# Nanobody replacements against a Micrarchaeota acyl carrier protein

An aspartate near the end of a helix marked this site on the acyl carrier protein of a Micrarchaeota archaeon. Across from it lay another helical stretch, where alanines and methionines were interspersed with glutamates. The binder was a nanobody (VHH). All structures and binding outcomes here were computed, and none was checked by experiment.

Target sequence: MDKKEVEKKVKGVVADVFDVSVKKLTPETDFVDDLHAKSMEIVELLAALEMEFGFRIPQRGVRDNRTVGQAVEYMYKRAKKLKK

Starting nanobody: QVQLQESGGGLVQAGGSLRLSCAASGRIFSIRGVGWYRQAPGKERELVATIFSNGYINYADSVRGRFTIARDNAKNTVYLQMNSLNPEDTAVYYCNALIRLSPNAPPQFYWGQGTQVTVSS

Predicted structure:
Amino acid sequence: MDKKEVEKKVKGVVADVFDVSVKKLTPETDFVDDLHAKSMEIVELLAALEMEFGFRIPQRGVRDNRTVGQAVEYMYKRAKKLKK
Amino acid sequence: QVQLQESGGGLVQAGGSLRLSCAASGRIFSIRGVGWYRQAPGKERELVATIFSNGYINYADSVRGRFTIARDNAKNTVYLQMNSLNPEDTAVYYCNALIRLSPNAPPQFYWGQGTQVTVSS
Repeated sequence: MDKKEVEKKVKGVVADVFDVSVKKLTPETDFVDDLHAKSMEIVELLAALEMEFGFRIPQRGVRDNRTVGQAVEYMYKRAKKLKK
Repeated sequence: QVQLQESGGGLVQAGGSLRLSCAASGRIFSIRGVGWYRQAPGKERELVATIFSNGYINYADSVRGRFTIARDNAKNTVYLQMNSLNPEDTAVYYCNALIRLSPNAPPQFYWGQGTQVTVSS
């Protein structure tokens, strides 16, 4: 799974969970400041990402990745590591 | 209690079609997303298609253009239309749903029991 595919999957899930257009998401989009994420949205995001990627994401891993771009990078690295 | 029931599997000749259904029953507040997965003997389970509440859909590359996922919210049912089947599509197909039982409950995963699809040459 290349990084462009990971980005597409992450943006699709984020757009769904936060009810925004995928076209409005940039690498700099901040989950808290721009998308107004609260605890329920974070739980839903983690679960939806797990559905789309097929592996569990610890809450700590998302907490430290505040932007969409950081989430894409995290998911890419984790998907590559777990494939081995 | 929530239960998912797959149906529509069976034996079909190559080039044929099948339509799988995943019906959800029980007390449900909302469904965030539904995925179809498959597992062939000796292989790892793989994601086939997903559909999320806002209509975002994704397909595995191996089925893109041949399979179509669709949802009927009135029946709490998701369909997988499988066209142009080939022997490599032979597997047990599972539906998986991300469901909230109440407005304040976090979503949880529910799995069906699976339905066998067998494509003969």

Residues are numbered sequentially along each chain, not by an antibody scheme. In the starting model, binder CDR2 residues S53 and N54 hydrogen-bonded to the aspartate, target D16, while F52 lay against target V13, D16, A48, M51 and E52. R32 of CDR1 formed salt bridges with target D16 and E44, and CDR3 covered the target helix from E44 to M51. Each design was made from the running best and compared with it.

## Design 1: N96→V

Due to N96→V in CDR3, the predicted interaction was reinforced. Both the asparagine and the valine only grazed target M51. Elsewhere, binder R100 gained contact with target M40, F109 lost contact with target A47, and framework R64 was no longer close to the like-charged target K8.

Valine may have suited the edge of a methionine better than a polar amide did, although the local contacts hardly explained the gain. This design became the running best.

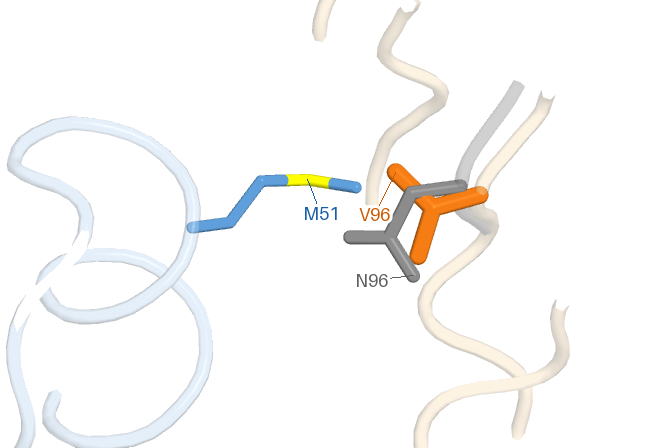
N96→V beside target M51, with the old side chain in gray, the new one in orange and target residues in blue. The close-ups each come from a single predicted structure, whose polar contacts are dashed; the description keeps to bonds found in a majority of the models.

## Design 2: T50→N and R100→V

Together, T50→N in CDR2 and R100→V in CDR3 probably left the binder holding the target far less tightly, as predicted. T50 had hydrogen-bonded to target E52, and R100 had rested against target M40 and E44, forming a salt bridge with the latter.

The new complex could not be modelled with confidence, so no new contacts could be read and neither replacement could be blamed alone. Both were discarded.

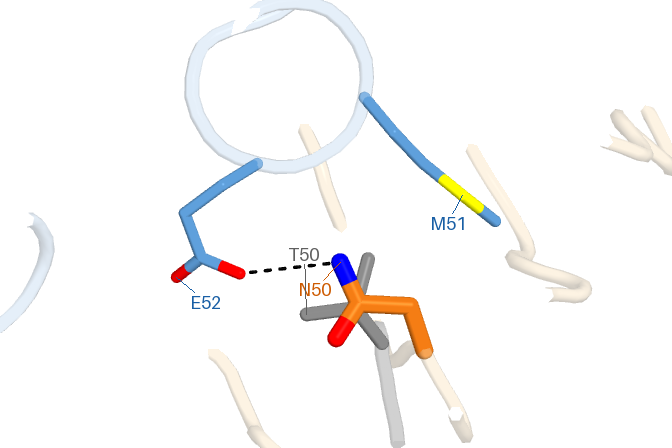
T50→N with target M51 and E52.

## Design 3: Y56→V and V96→N

The effect of Y56→V in CDR2 and V96→N in CDR3 on predicted binding was strongly negative. Y56 had lain against target G12 and hydrogen-bonded to target E52. Valine kept the G12 contact but had no hydroxyl to offer E52. The restored N96 again just brushed target M51.

Undoing the first replacement presumably cost something, and the size of the drop suggested that losing the tyrosine added to it. The running best kept Y56 and V96.

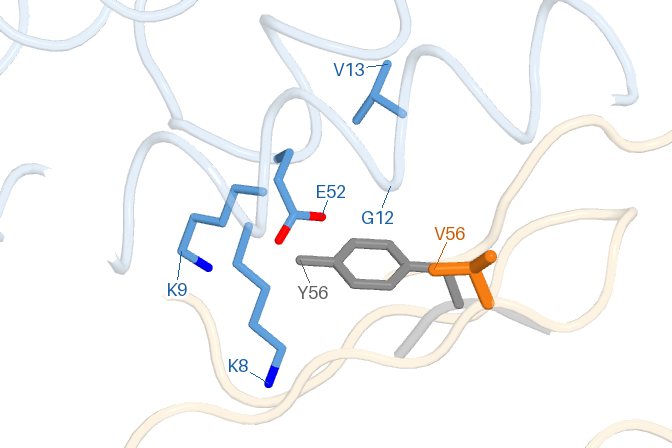
Y56→V with target K8, K9, G12, V13 and E52.

## Design 4: T50→E and N54→F

For T50→E with N54→F, both in CDR2, the computed call was much worse. T50 had hydrogen-bonded to target E52, while N54 had touched target D16 and bonded to it through its backbone. No reliable binding arrangement emerged for the variant.

A glutamate facing target E52 could have been repelled, and a phenyl ring may have fitted poorly beside D16, but the pairing left these possibilities unresolved. Neither replacement was kept.

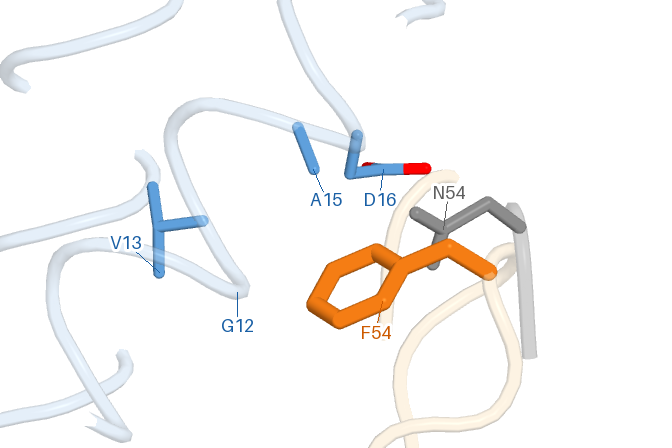
N54→F with target G12, V13, A15 and D16.

## Design 5: F109→Y

For the F109→Y variant in CDR3, predicted binding to the target deteriorated sharply. The phenylalanine had packed against target E50 and M51. Tyrosine instead contacted A47 and M51 and hydrogen-bonded to their backbones. Binder R32 also lost its contact with target V17.

The added hydrogen bonds did not make a better interface. One plausible reading was that accommodating a hydroxyl against the helix disturbed the seating of the ring. F109 stayed.

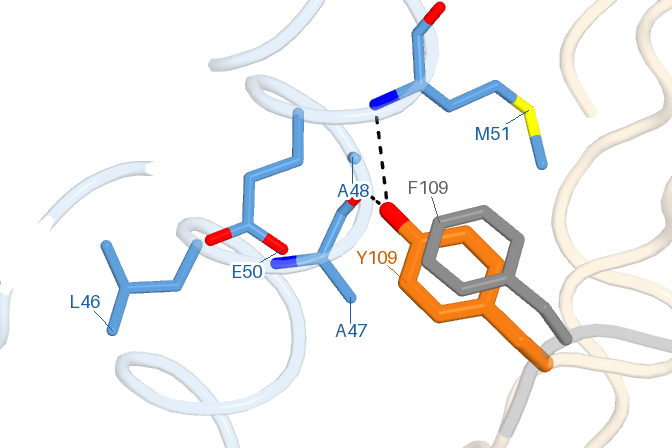
F109→Y with target L46, A47, A48, E50 and M51.

## Design 6: F52→H

Against the target, the F52→H form was predicted to perform on a par with the running best. In CDR2, phenylalanine had spanned target V13, D16, A48, M51 and E52. Histidine kept the D16 contact and hydrogen-bonded to E52, giving up the nonpolar partners.

A smaller, polar ring apparently made up for lost packing by bonding to an acid. With no gain on offer, F52 was retained.

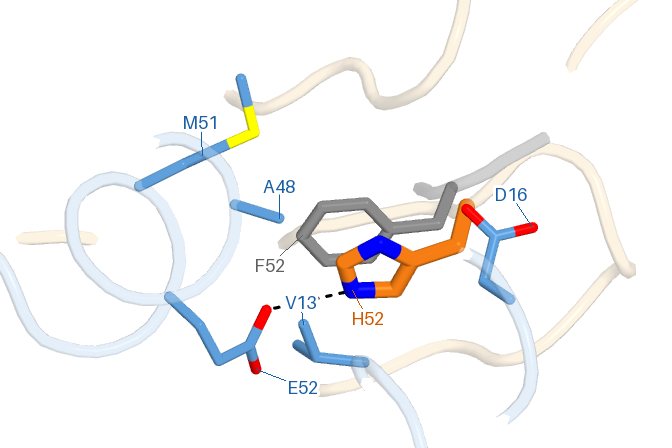
F52→H with target V13, D16, A48, M51 and E52.

## Design 7: N54→K

Due to N54→K in CDR2, the modelled interaction grew stronger. Lysine preserved the backbone hydrogen bond and packing with target D16 and also reached D19, in the loop after the helix. The backbone of binder G55 gained a bond to D16, while R32 lost its contacts with target D16 and V17.

A long, positive side chain probably suited this pair of aspartates. The design became the running best, carrying V96 and K54.

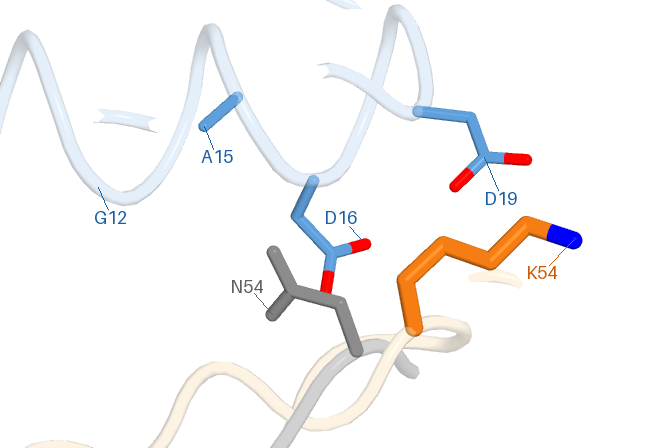
N54→K with target G12, A15, D16 and D19.

## Design 8: S53→K and R100→K

The combination of S53→K in CDR2 and R100→K in CDR3 was predicted to leave the binder gripping the target more tightly. K53 kept the backbone hydrogen bond to target D16 but lost the one made by the serine side chain. R100 had been touching target M40 in the running best, whereas K100 lay against E44 and formed a salt bridge with it. Binder R32 regained its salt bridge to target D16 and its contact with V17.

Extra positive charge near the acidic surface may have helped, though this design alone could not divide the credit. Both lysines joined the running best.

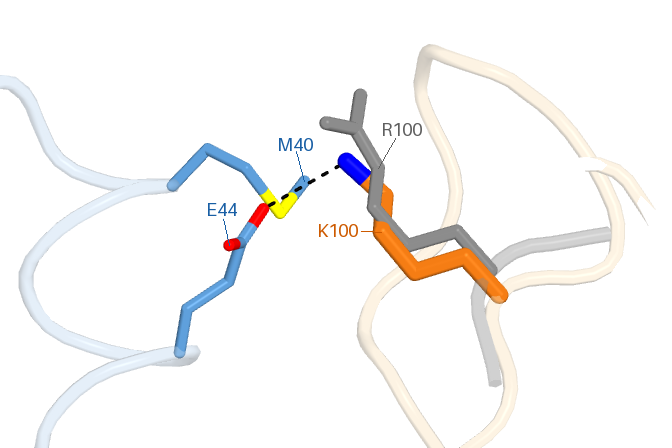
R100→K with target M40 and E44.

## Design 9: N104→R

The effect of N104→R in CDR3 on computed binding was neutral. Asparagine and arginine alike made only glancing contact with target M40, and binder L98 lost its contact with target M51.

The added charge found no acidic partner at this peripheral position, which may be why it brought no benefit. N104 remained.

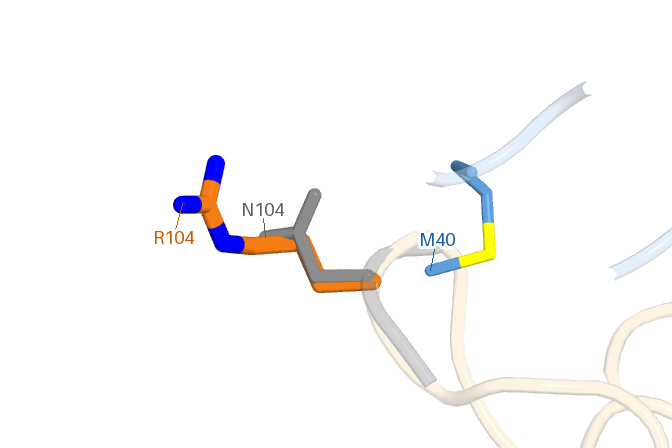
N104→R with target M40.

## Design 10: T50→A and K54→R

For T50→A with K54→R in CDR2, the predicted call was essentially no difference. Alanine lost the threonine's hydrogen bond to target E52 and made no lasting contact. Arginine reproduced what K54 had been doing in the running best: a backbone bond to target D16, packing on D16 and D19, and a salt bridge with D19.

Unless the effects cancelled, the T50 bond was dispensable and either basic residue served at position 54. The running best was unchanged.

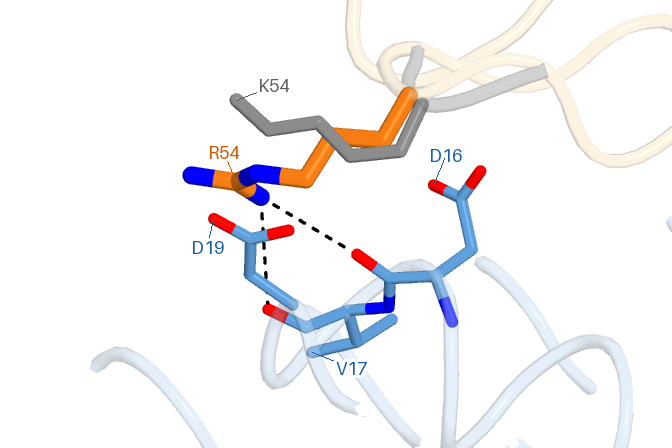
K54→R with target D16, V17 and D19.

## Design 11: K100→E

For the K100→E variant in CDR3, binding to the target was expected to persist about unchanged. The lysine's packing and salt bridge with target E44 gave way to two like charges in close proximity.

Such tolerance suggested that the salt bridge contributed little, perhaps because water screened the charges. It also pointed toward K53 as the more useful replacement in design 8. K100 was kept.

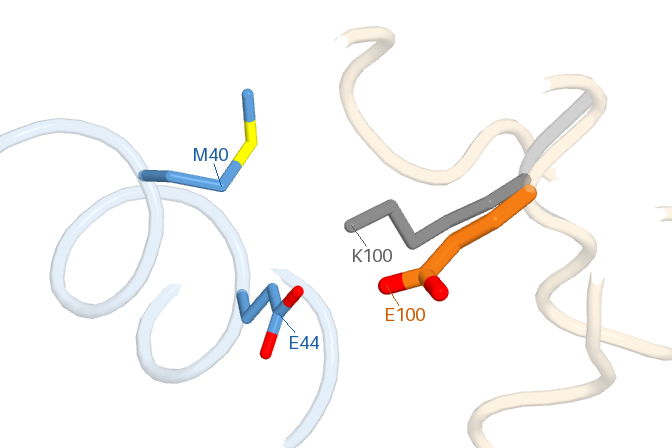
K100→E with target M40 and E44.

## Design 12: G33→A and G55→E

Against the target, the form with G33→A in CDR1 and G55→E in CDR2 performed far worse than the running best in the prediction. A33 packed against target M51, which glycine had scarcely reached. E55 lost the glycine's backbone hydrogen bond to target D16 and hardly met that residue. Binder K53 formed a salt bridge with D16, while R32 lost its own.

An acid near D16 may have been unfavorable, or either side chain may have strained a loop that relied on glycine. The causes could not be separated, and both glycines stayed.

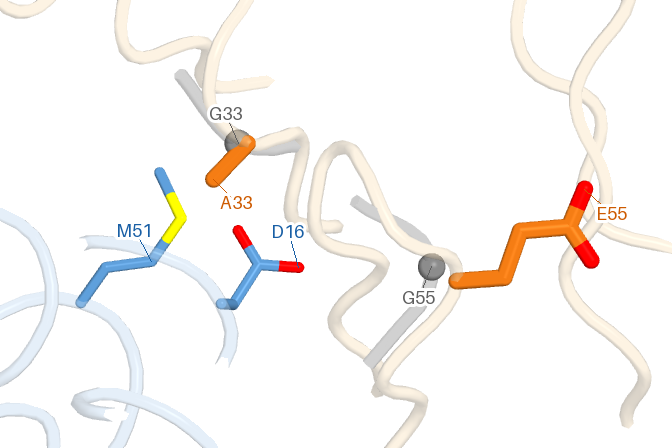
G33→A and G55→E with target D16 and M51.

## Design 13: K54→L

Due to K54→L in CDR2, the predicted interaction was undermined. Leucine retained the backbone bond to target D16 and the packing on D16 and D19, but could not form the D19 salt bridge. Binder K53 again took over from R32 as the ionic partner of D16.

Since the packing at position 54 survived, the missing charge was the likeliest explanation. K54 was retained.

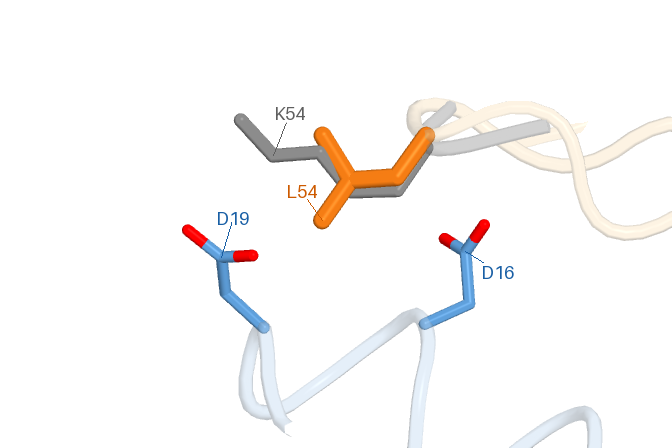
K54→L with target D16 and D19.

## Design 14: F52→S

In the model, F52→S in CDR2 left the binder attached much less tightly. Serine touched and hydrogen-bonded to target D16 but lost the ring's contacts with V13, A48, M51 and E52. Binder R32 also let go of target D16 and V17.

Histidine had been tolerated here in an earlier background, so the position seemed to need a ring-sized side chain able to span from D16 to E52, more than a strictly nonpolar one. F52 stayed.

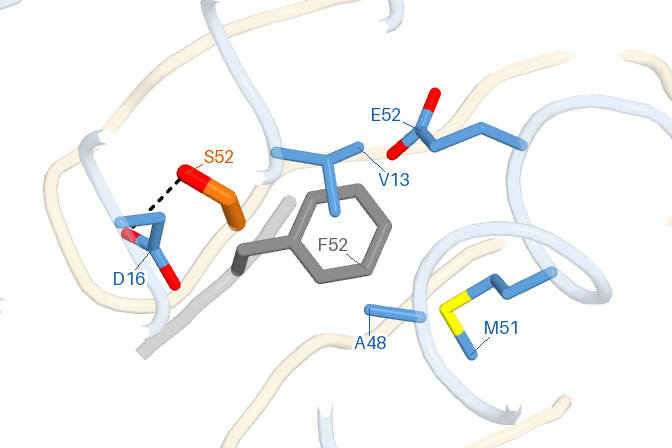
F52→S with target V13, D16, A48, M51 and E52.

## Design 15: K54→S

The effect of K54→S in CDR2 on modelled binding was negative. Serine kept the backbone bond to target D16 and added a side-chain bond, but lost all contact with D19. Binder G55 lost its backbone bond to D16 as well.

Asparagine, leucine and serine had now each ranked below lysine, consistent with a preference for a positive group that reached D19. The replacement was dropped.

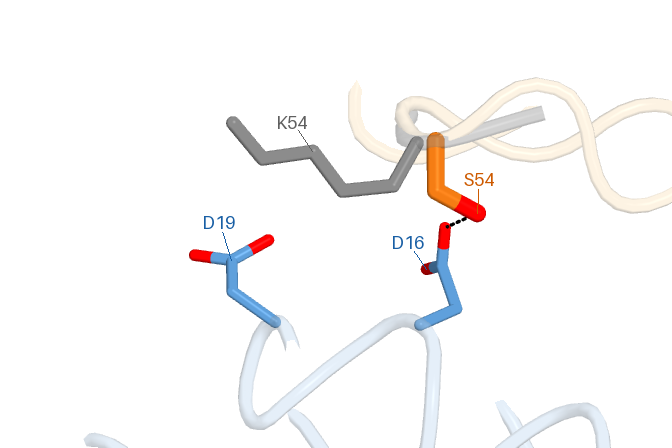
K54→S with target D16 and D19.

## Design 16: K53→S

For K53→S in CDR2, the computed call was worse. Both residues bonded to target D16 only through their backbone. Elsewhere, binder K100 lost its salt bridge with target E44, and L98 exchanged contact with target M51 for A48.

This reversal isolated K53 as beneficial, although its direct contacts did not show why. Longer-range attraction to the acidic surface was one possibility. K53 was kept.

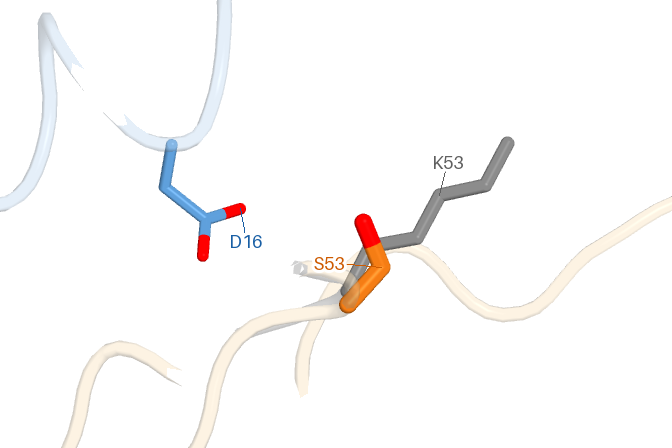
K53→S with target D16.

## The overall best design

Design 8 was the best overall, carrying S53→K, N54→K, N96→V and R100→K. Its interface was modelled with confidence, and its predicted binding was far better than that of the starting nanobody.

Final nanobody: QVQLQESGGGLVQAGGSLRLSCAASGRIFSIRGVGWYRQAPGKERELVATIFKKGYINYADSVRGRFTIARDNAKNTVYLQMNSLNPEDTAVYYCVALIKLSPNAPPQFYWGQGTQVTVSS

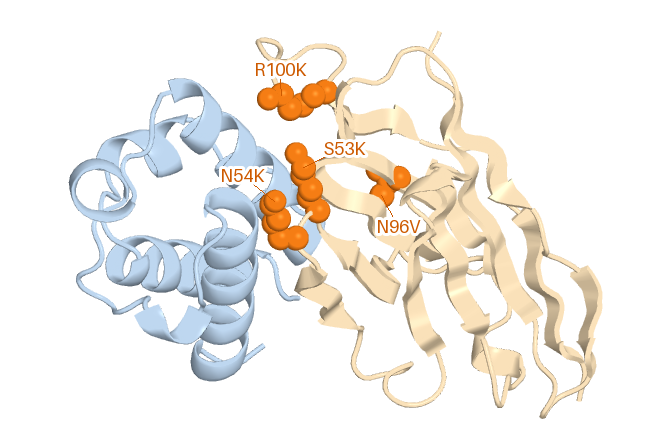
The whole final complex, with the target in pale blue, the binder in pale orange and side chains that differ from the start as orange spheres.

## What the target wanted from a binder

The predictions favored a positively charged CDR2 whose backbone, from position 53 to 56, hydrogen-bonded to target D16. Lysine was preferred at 53. Position 54 called for a long basic residue reaching target D19, with lysine favored and arginine apparently acceptable.

Beside these, the models favored a ring at binder position 52, either phenylalanine or histidine, and probably tyrosine at 56 to reach target E52. Around target M51, they preferred valine to asparagine at 96 and phenylalanine to tyrosine at 109. Charge mattered little at binder positions 100 and 104.

The replacements to avoid were serine at 52, uncharged residues at 54, a return to serine at 53 and tyrosine at 109. Altering G33 and G55 together also fared badly, as did asparagine or glutamate at 50, though each was tested only in a pair. An added hydrogen bond was no guarantee of better predicted binding, which seemed to depend more on well-seated rings and on positive charge near target D16 and D19.